Shaping a nanobody against a plant all-beta domain

A phenylalanine in a loop of the target sits at the centre of this site, with the binder's side chains gathered around its ring. The target is an alpha-amylase/branching enzyme C-terminal all beta domain-containing protein from flowering plants (Mesangiospermae), and the binder is a nanobody. All structures and binding outcomes here come from computation, not measurement.

Target sequence: MVKNDQKSKDMMRIEESHNILSSEPPNVHHISDSNMIISYKRGQLLFVFNFHPTTCYKTYTIGVEEAGEYQLILDTDEASYGGHGLLREDQYLQRTNTKRADGFRNSLEVVLPRRSAQVYKLTRILTT

Starting nanobody: EVQLVESGGGLVQAGGSLRLSCVASGIILKNLPLAWYRQPPGNERDWVATIFLEITLYADSVKGRFTVSRDNAKNTLYLQMNSLEPEDTATYYCWDLRFDIWGQGTLVTVSS

Backbone model:
């Protein structure tokens, strides 16, 4: 079965341009068996996976180490990739809040489409 | 190019066992989340299991019967299926959500 090659190329380009070392273990941020969510950080990139075949999460909390701004730079659910385009443009930039989650003092609220992978880039650190 | 090839399906009686394999090329499976999904005849695809680093997650319907594992030297993902039930009949796929790719699938038929 032929897949959307552009999606794969864009993901590979992101990993290459951010100098992510494949041999380094990712820094796990969130694991939920019941919600079928995994999130981890590699370099400045936060990866979020929703494995659920049918459930989309309109508000999902993920703990993050760095307080700051996180920009969505890839979403496999985008309409340009043949997805449903669940996210609105005003949801592409997320700022942390001080709600503790996943053992971190900071968290993000994100939208997670079903059977999707998303990549957020930490673009600004808020030092406090 | 990234490619995933599933194998190991077949016909088995209830209570039996099968081991499925997924061989990857174009990506290295170590340290990355990989999943098994299945599609029963006439139904939507369901999540079965995910492996990520040393972490394994399972759907409730397969816990205790199925085991997901990875052989990094062979760049291969496995699904060991024990105590199979007729409800486990489906085409099984390995799936990498980052690239939204899966193989052709491997059919498992469990007869009563």
């Amino acid at each position: 079965m032929v897949k959307n090659d552009q999606k794969s190329k864009d993901m590979m380009r992101i990993e290459e341009s951010h100098n992510i070392l494949s041999s380094e273990p990712p820094n796990v941020h969130h694991i939920s068996d019941s919600n079928m969510i995994i999130s981890y950080k590699r370099g400045q990139l936060l990866f979020v996976f929703n494995f659920h075949p049918t459930t989309c999460y309109k508000t999902y909390t993920i703990g993050v180490e760095e307080a700051g701004e996180y920009q969505l730079i890839l979403d496999t659910d985008e309409a340009s990739y043949g997805g449903h385009g669940l996210l609105r443009e005003d949801q592409y930039l997320q700022r942390t809040n001080t709600k503790r989650a996943d053992g971190f003092r900071n968290s993000l609220e994100v939208v997670l489409p079903r059977r999707s992978a998303q990549v957020y880039k930490l673009t600004r650190i808020l030092t406090t | 190019e990234v490619q995933l090839v599933e194998s190991g399906g077949g016909l088995v009686q209830a209570g039996g066992s099968l081991r499925l394999s997924c061989v990857a090329s174009g990506i290295i499976l170590k340290n990355l989340p990989l999943a098994w999904y299945r599609q029963p005849p006439g139904n939507e695809r369901d999540w079965v299991a995910t492996i990520f680093l040393e972490i394994t997650l399972y759907a409730d319907s397969v816990k205790g019967r199925f085991t997901v594992s990875r052989d990094n030297a062979k760049n291969t993902l496995y699904l060991q299926m024990n105590s199979l039930e007729p409800e486990d009949t489906a085409t099984y796929y390995c799936w990498d959500l980052r690239f939204d790719i899966w193989g052709q699938g491997t059919l498992v038929t469990v007869s009563s």

Numbering runs sequentially along each chain, not by an antibody scheme. The central ring is the target's Phe51, flanked by Phe49 and Ile38 on strands, while a nearby target helix presents Lys7, Ser8, Met11 and Glu15. Substitutions always belong to the binder. Each variant is made from, and compared with, the baseline, meaning the best design so far.

Variant 1 carries L57M in CDR2 and R98F in CDR3, and the predicted effect is positive. Met57 keeps the leucine's contacts with target Ile31, Asp33 and Ile38, and its longer, flexible chain also reaches Met36 and Phe51. Phe98 gives up the arginine's salt bridge to target Glu15, stays against Met11 and Phe49, and adds Ala117. Broader nonpolar contact plausibly outweighs the lost charge pair, though neither substitution can be credited alone. Both enter the baseline.

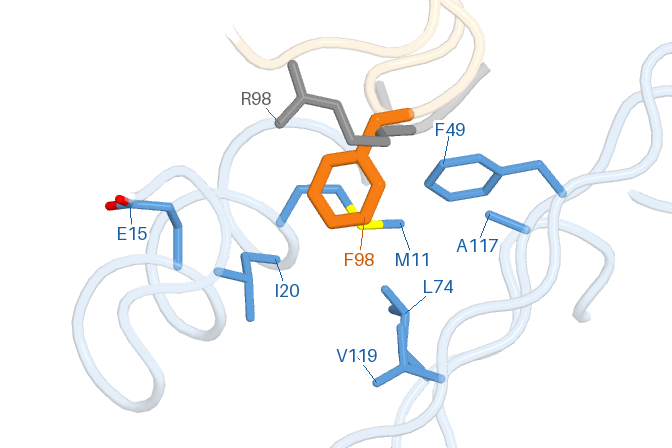
R98F near target Met11, Glu15, Phe49 and Ala117, with the old side chain gray, the new one orange and target residues blue. Throughout, dashed lines are the polar contacts of just the one model drawn; some don't hold up in repeat predictions, and the text doesn't count them.

Variant 2 combines T50W in CDR2 with F98M, for a strongly negative predicted effect. Trp50 touches target Ile38 as well as Phe51, but the binder's Ala35 leaves Phe51 and its framework Tyr37 loses a hydrogen bond to that residue's backbone. Met98 trades target Met11 and Ala117 for Phe47. The large indole may crowd the central ring, and methionine may fill its space less well than phenylalanine.

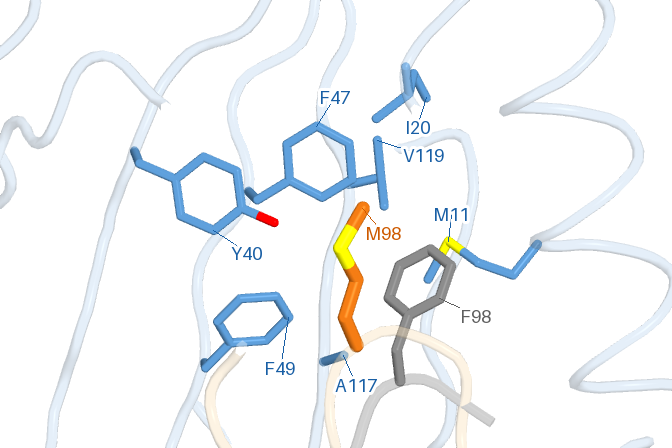
F98M among target Met11, Phe47, Phe49 and Ala117.

With A35R in CDR1 and F99I in CDR3, variant 3 has a strongly negative predicted effect. No reliable bound arrangement emerges, so only the old contacts can guide us. Ala35 lies against target Phe51, and Phe99 against Ser8 and Met11. A long, charged arginine seems ill suited to the alanine's small nonpolar space, but the isoleucine may contribute too.

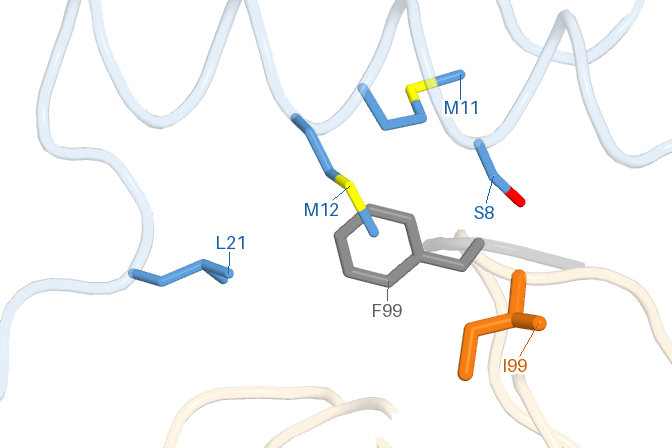
F99I near target Ser8, Met11 and Met12, with the variant laid onto the baseline pose.

Variant 4 makes L97F and D100N in CDR3, and the predicted effect is strongly negative. Leu97 nestles among target Phe49, Phe51, Ser116 and Ala117, whereas Phe97 retains only the aromatic partners. Neutral Asn100 still touches target Lys7 but cannot form the aspartate's salt bridge. The binder's Ala35 and Phe52 also lose target Phe51 and Phe49 respectively, as if the bigger ring wedges the surfaces apart.

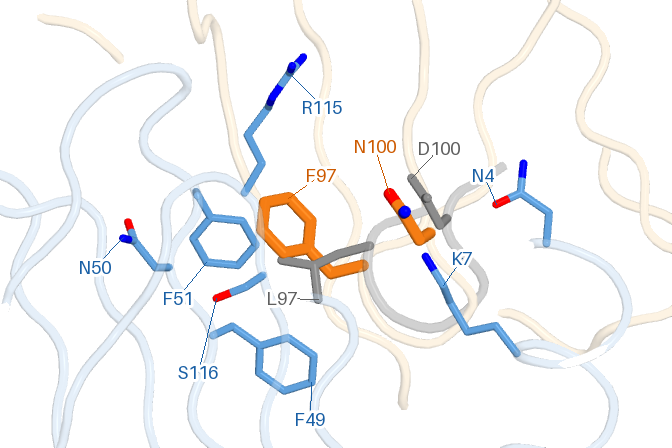
L97F and D100N near target Lys7, Phe49, Phe51 and Ser116.

Variant 5 pairs T50W with L53A, both in CDR2. Its predicted effect is negative by a wide margin. Ala53 still meets target Pro26, and Trp50 again adds Ile38, but the binder's Phe52, Ile55 and Met57 lose target Phe49, Ile38 and Met36 respectively. Two poor results with different partners cast suspicion on tryptophan at 50, which seems to gain contact at its neighbours' expense.

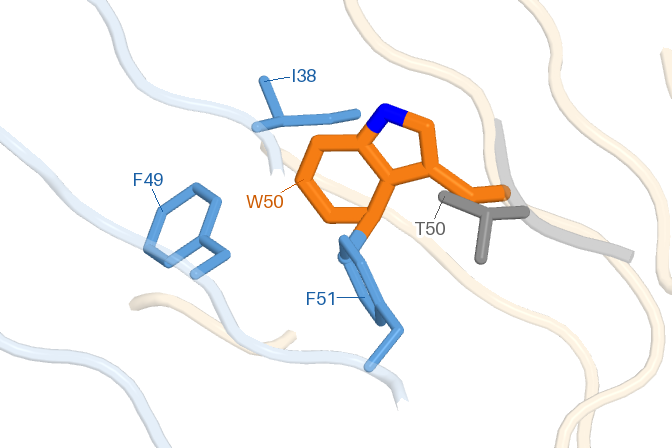
T50W beside target Ile38, Phe49 and Phe51.

For variant 6, with A35W and the CDR2 substitution Y58N, the predicted effect is negative. Trp35 reaches target Phe49 as well as Phe51, but the binder shifts, and its Pro33 and Thr50 come away from Phe51. Tyr58 only grazes target Asp33, and Asn58 has no lasting partner. Bulk at 35 is therefore the likelier cause.

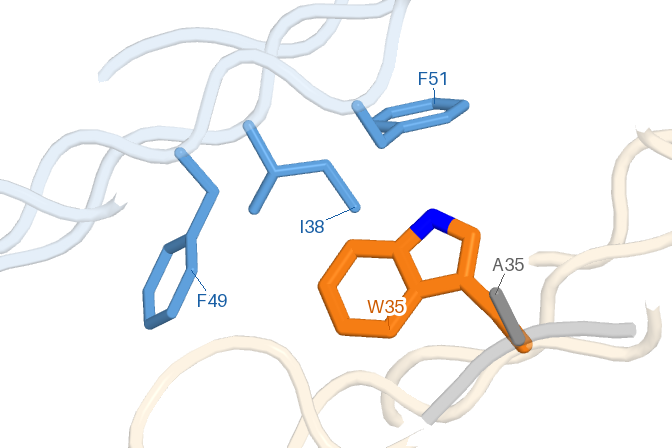
A35W beside target Ile38, Phe49 and Phe51.

Variant 7 introduces N31S in CDR1 along with D100T, and the predicted effect is neutral. Ser31 preserves the asparagine's hydrogen bond to the backbone of target Leu21. Thr100 replaces the salt bridge to target Lys7 with a hydrogen bond. Small polar side chains appear able to do both jobs, and the baseline stays as it is.

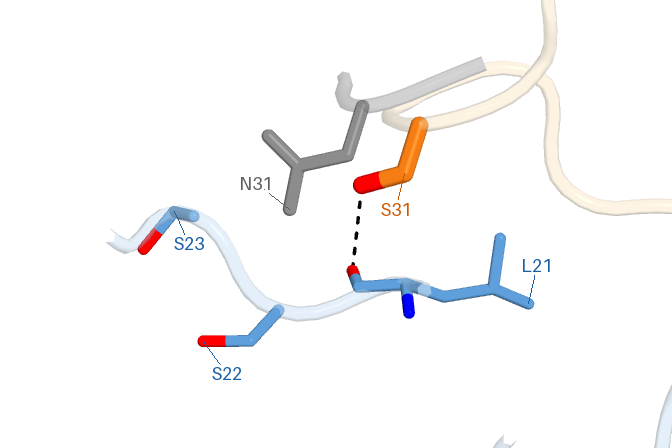
N31S near target Leu21, Ser22 and Ser23.

In variant 8, N31G and the CDR2 substitution F52W leave the prediction essentially unchanged. Gly31 loses the hydrogen bond to target Leu21, which suggests that this bond is dispensable. Trp52 covers the same target residues as the phenylalanine, namely Ile38, Tyr40 and Phe49, so there seems to be room here for a larger ring. Neither substitution is kept.

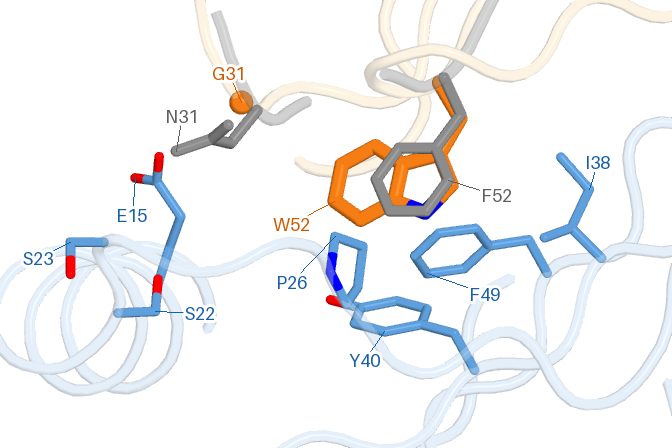
F52W and N31G near target Glu15, Ile38, Tyr40 and Phe49.

Variant 9 brings together L97N and F98W, with a strongly negative predicted effect. Trp98 retains the phenylalanine's partners, target Met11, Phe49 and Ala117. Asn97 holds only Phe51, losing Phe49, Ser116 and Ala117. A polar amide is a poor match for this largely nonpolar niche and is the more evident suspect, although the tryptophan is not cleared.

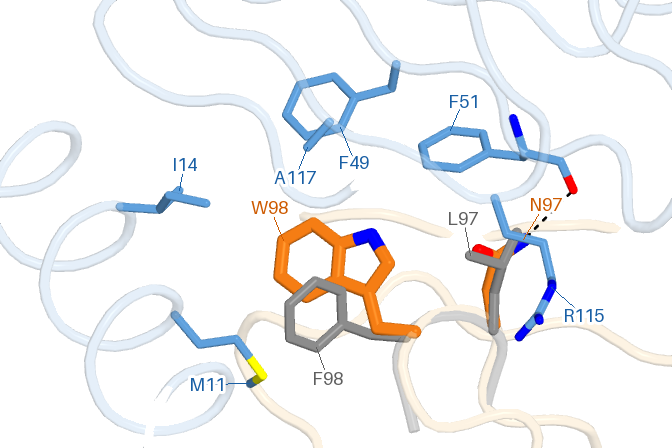
F98W and L97N near target Met11, Phe49, Phe51 and Ala117, with the old binder laid onto the new pose.

Variant 10 has M57V and L97I, and its predicted effect is negative. The shorter Val57 still touches target Ile31 and Asp33 but falls short of Met36, Ile38 and Phe51. Ile97 keeps all the leucine's partners. Lost reach at 57 is the simplest reading, though the different branching at 97 could also matter.

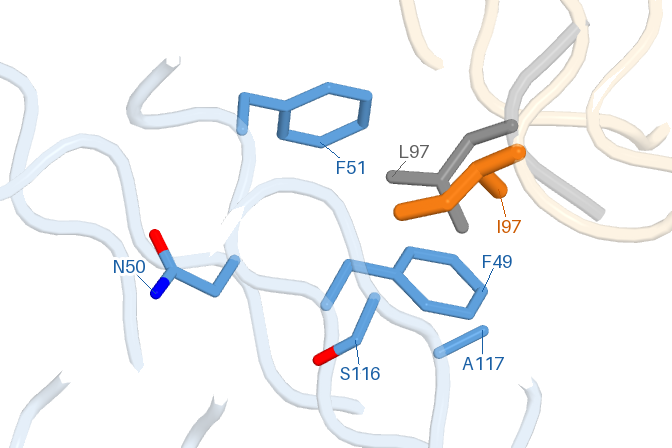
L97I among target Phe49, Phe51, Ser116 and Ala117.

P33L in CDR1 and M57T make up variant 11, whose predicted effect is strongly negative. The binder finds no dependable placement. In the baseline, Pro33 rests against target Phe49 and Phe51, and Met57 stretches from Ile31 to Phe51. Leucine removes the proline's backbone constraint, and threonine is shorter and more polar than methionine, so either could unsettle the central cluster.

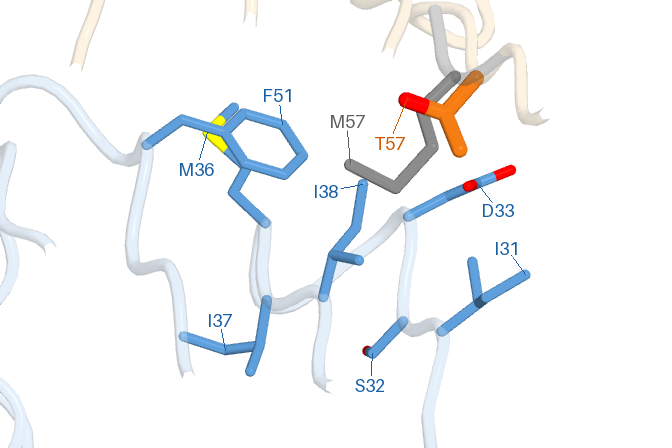
M57T near target Ile31, Asp33, Met36, Ile38 and Phe51.

Variant 12 joins L34V in CDR1 to F98E, and the predicted effect is negative. Position 34 has little contact to lose. Glu98 forms a salt bridge with target Arg42 and a hydrogen bond with Tyr40, but it leaves Met11 and Ala117 and lies near the like-charged Glu15. The binder shifts, taking its Pro33 and Ala35 off target Phe51. The new polar bonds apparently do not repay the disturbed nonpolar fit.

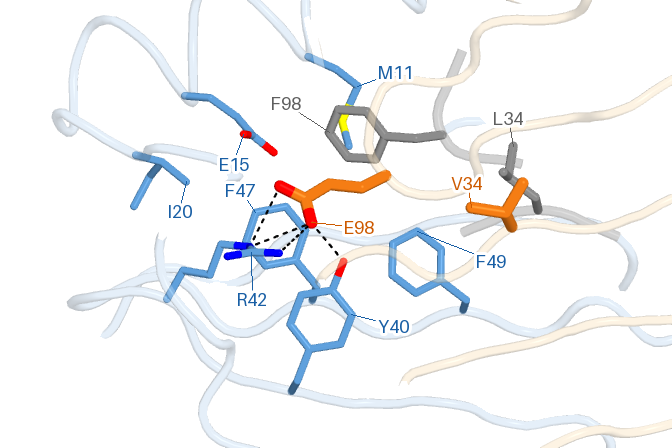
F98E and L34V with target Glu15, Tyr40, Arg42 and Phe49.

Variant 13 places two valines in CDR2, T50V and I55V. The predicted effect is negative. Val50 touches target Phe51 as the threonine does, while Val55 keeps Ile31 and Ile38 but no longer reaches Val28. The binder's Met57 also loses target Ile31 and Phe51. Even these conservative changes seem to loosen the loop's fit.

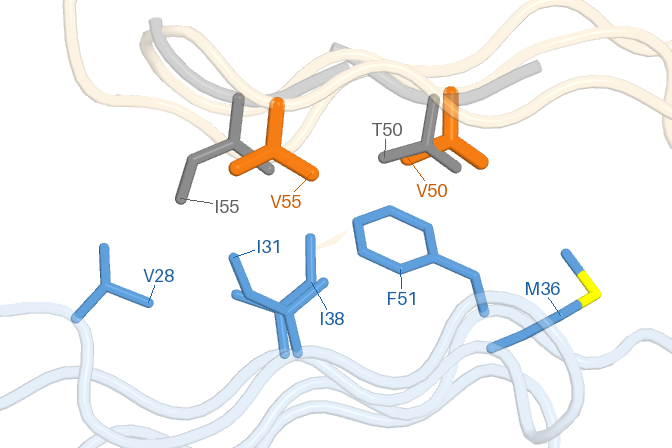
I55V and T50V near target Val28, Ile31, Ile38 and Phe51.

Variant 14 combines L97F with D100T, and here the predicted effect is strongly negative. Thr100 hydrogen bonds to target Lys7, as in the neutral variant 7. Phe97 picks up target Arg115 but again loses Ser116 and Ala117, and the binder's Ala35 and Phe52 again leave Phe51 and Phe49. Since D100T is tolerated in variant 7, the evidence points toward the ring at 97.

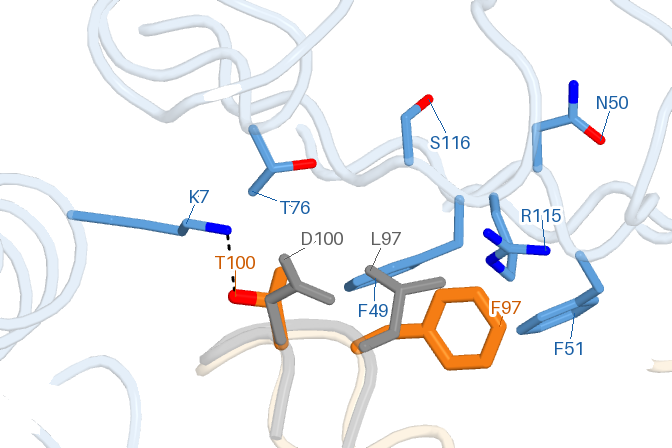
L97F and D100T near target Lys7, Phe49, Phe51, Thr76 and Arg115.

With T50D and D100F, variant 15 also has a strongly negative predicted effect. It yields no trustworthy complex, so there are no new contacts to read. Aspartate at 50 would put a charge beside target Phe51, where shedding water is costly, and phenylalanine at 100 could offer target Lys7 neither a salt bridge nor a side-chain hydrogen bond.

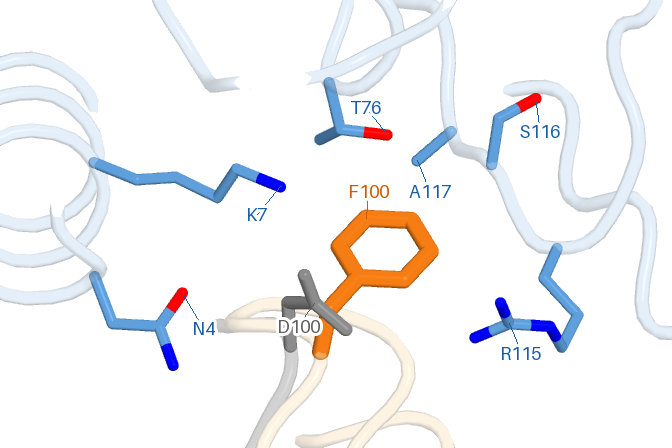
D100F near target Lys7, Thr76 and Arg115, with the variant laid onto the baseline pose.

Variant 16 adds two charges, L53E and L97K, and the predicted effect is heavily negative. Glu53 stays by target Pro26 and gains a salt bridge to Arg42. Lys97 hydrogen bonds to the backbone of target Arg115 but gives up Phe49 and Ala117, while the binder's Phe52 and Met57 lose Phe49 and Phe51 respectively. Once more, polar gains seem too small to offset losses around the aromatic pair.

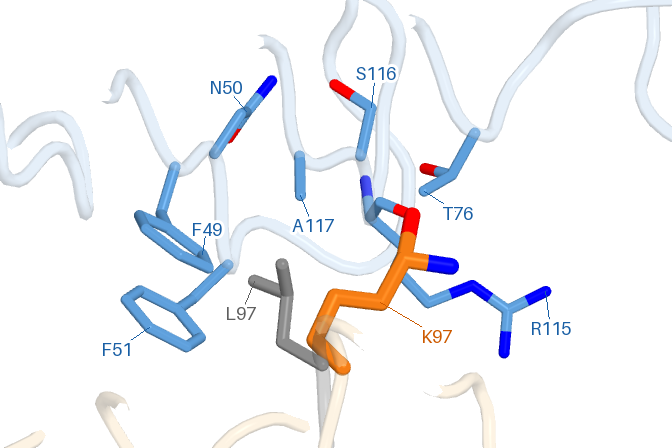
L97K near target Phe49, Phe51, Arg115 and Ala117.

For L53P with F98M, variant 17, the predicted effect is strongly negative. Pro53 loses the leucine's contact with target Pro26 and may distort CDR2, whose Phe52 and Ile55 leave target Phe49 and Ile38. Met98 keeps target Met11 this time but again exchanges Ala117 for Phe47. Both substitutions remain suspect.

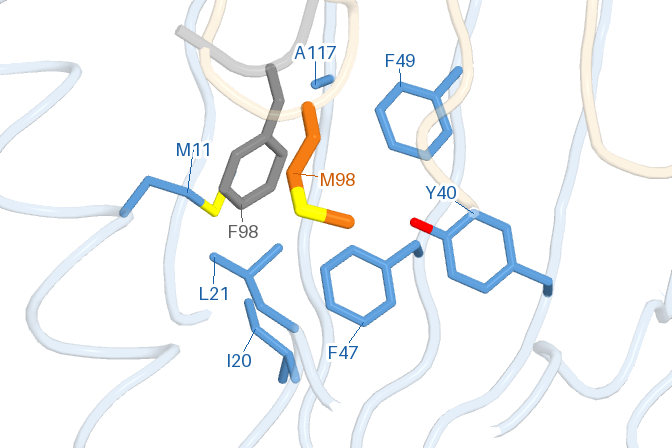
F98M among target Met11, Tyr40, Phe47, Phe49 and Ala117.

Variant 18 alters CDR1 with N31G and P33I, giving a strongly negative predicted effect. Gly31 makes no stable contact, but the same substitution is tolerated in variant 8. Ile33 keeps target Phe49 and trades Phe51 for Ile38, and the binder's Ala35 loses Phe51 too. The compact, rigid proline probably helps seat this loop on the central ring.

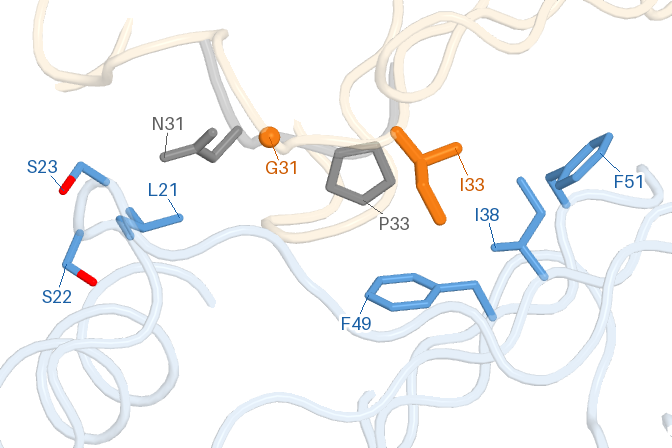
P33I and N31G near target Leu21, Ile38, Phe49 and Phe51.

Variant 19 carries L32R in CDR1 and F99L, and the predicted effect is positive. Leu32 has no consistent partner, whereas Arg32 forms a salt bridge with target Glu15, the acid that Arg98 engages in the starting design. Leu99 keeps target Ser8 and lets go of Met11, while the binder's Trp95 gains Phe51 and its Phe98 gains Glu15. The new charge pair is an attractive explanation, though the two substitutions are not separated. Both enter the baseline.

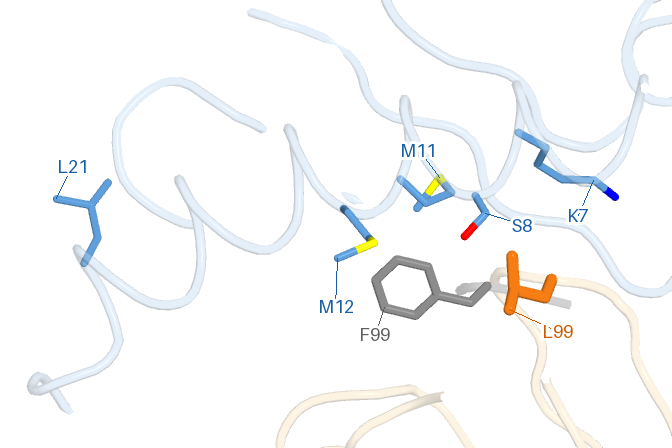
F99L near target Ser8, Met11 and Met12.

Variant 19 is the best design overall. It carries L32R, L57M, R98F and F99L, has a confidently modelled interface, and is predicted to bind far better than the starting nanobody.

Final nanobody: EVQLVESGGGLVQAGGSLRLSCVASGIILKNRPLAWYRQPPGNERDWVATIFLEITMYADSVKGRFTVSRDNAKNTLYLQMNSLEPEDTATYYCWDLFLDIWGQGTLVTVSS

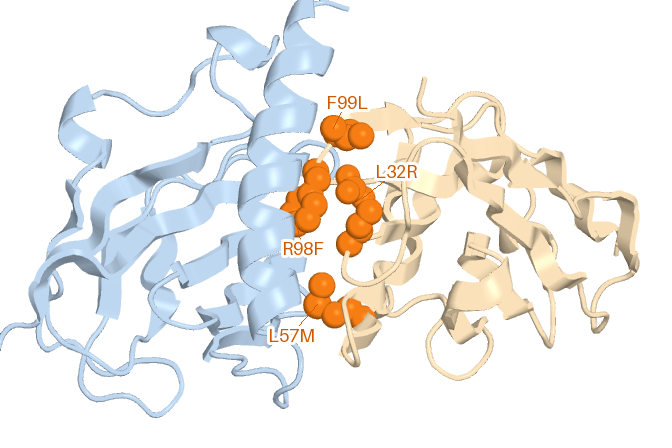
The final complex, with the target pale blue, the binder pale orange and the side chains that differ from the start as orange spheres.

The predictions favor a close, mostly nonpolar fit around target Phe49 and Phe51. On the binder, that means proline at 33, small uncharged side chains such as Ala35 and Thr50, an aromatic ring at 52, leucine at 97 and phenylalanine at 98, with Tyr37 hydrogen bonding to the backbone of target Phe51. Along the neighbouring surface they favor hydrophobic reach: Leu53 to target Pro26, Ile55 to Val28, and Met57 across Ile31, Met36 and Ile38.

Charge appears best placed around this core. In the final model the binder's Arg32 pairs with target Glu15, its Lys63 with Asp33, and its Asp100 with Arg115 in place of Lys7. Position 31 tolerates serine or glycine, position 100 threonine, and position 99 leucine. With the caution that every substitution is judged in a pair, the predictions argue against bulk or charge at 35 and 50, a ring or polar group at 97, shorter side chains at 55 and 57, and any new contact bought by pulling the binder off the target's two central phenylalanines.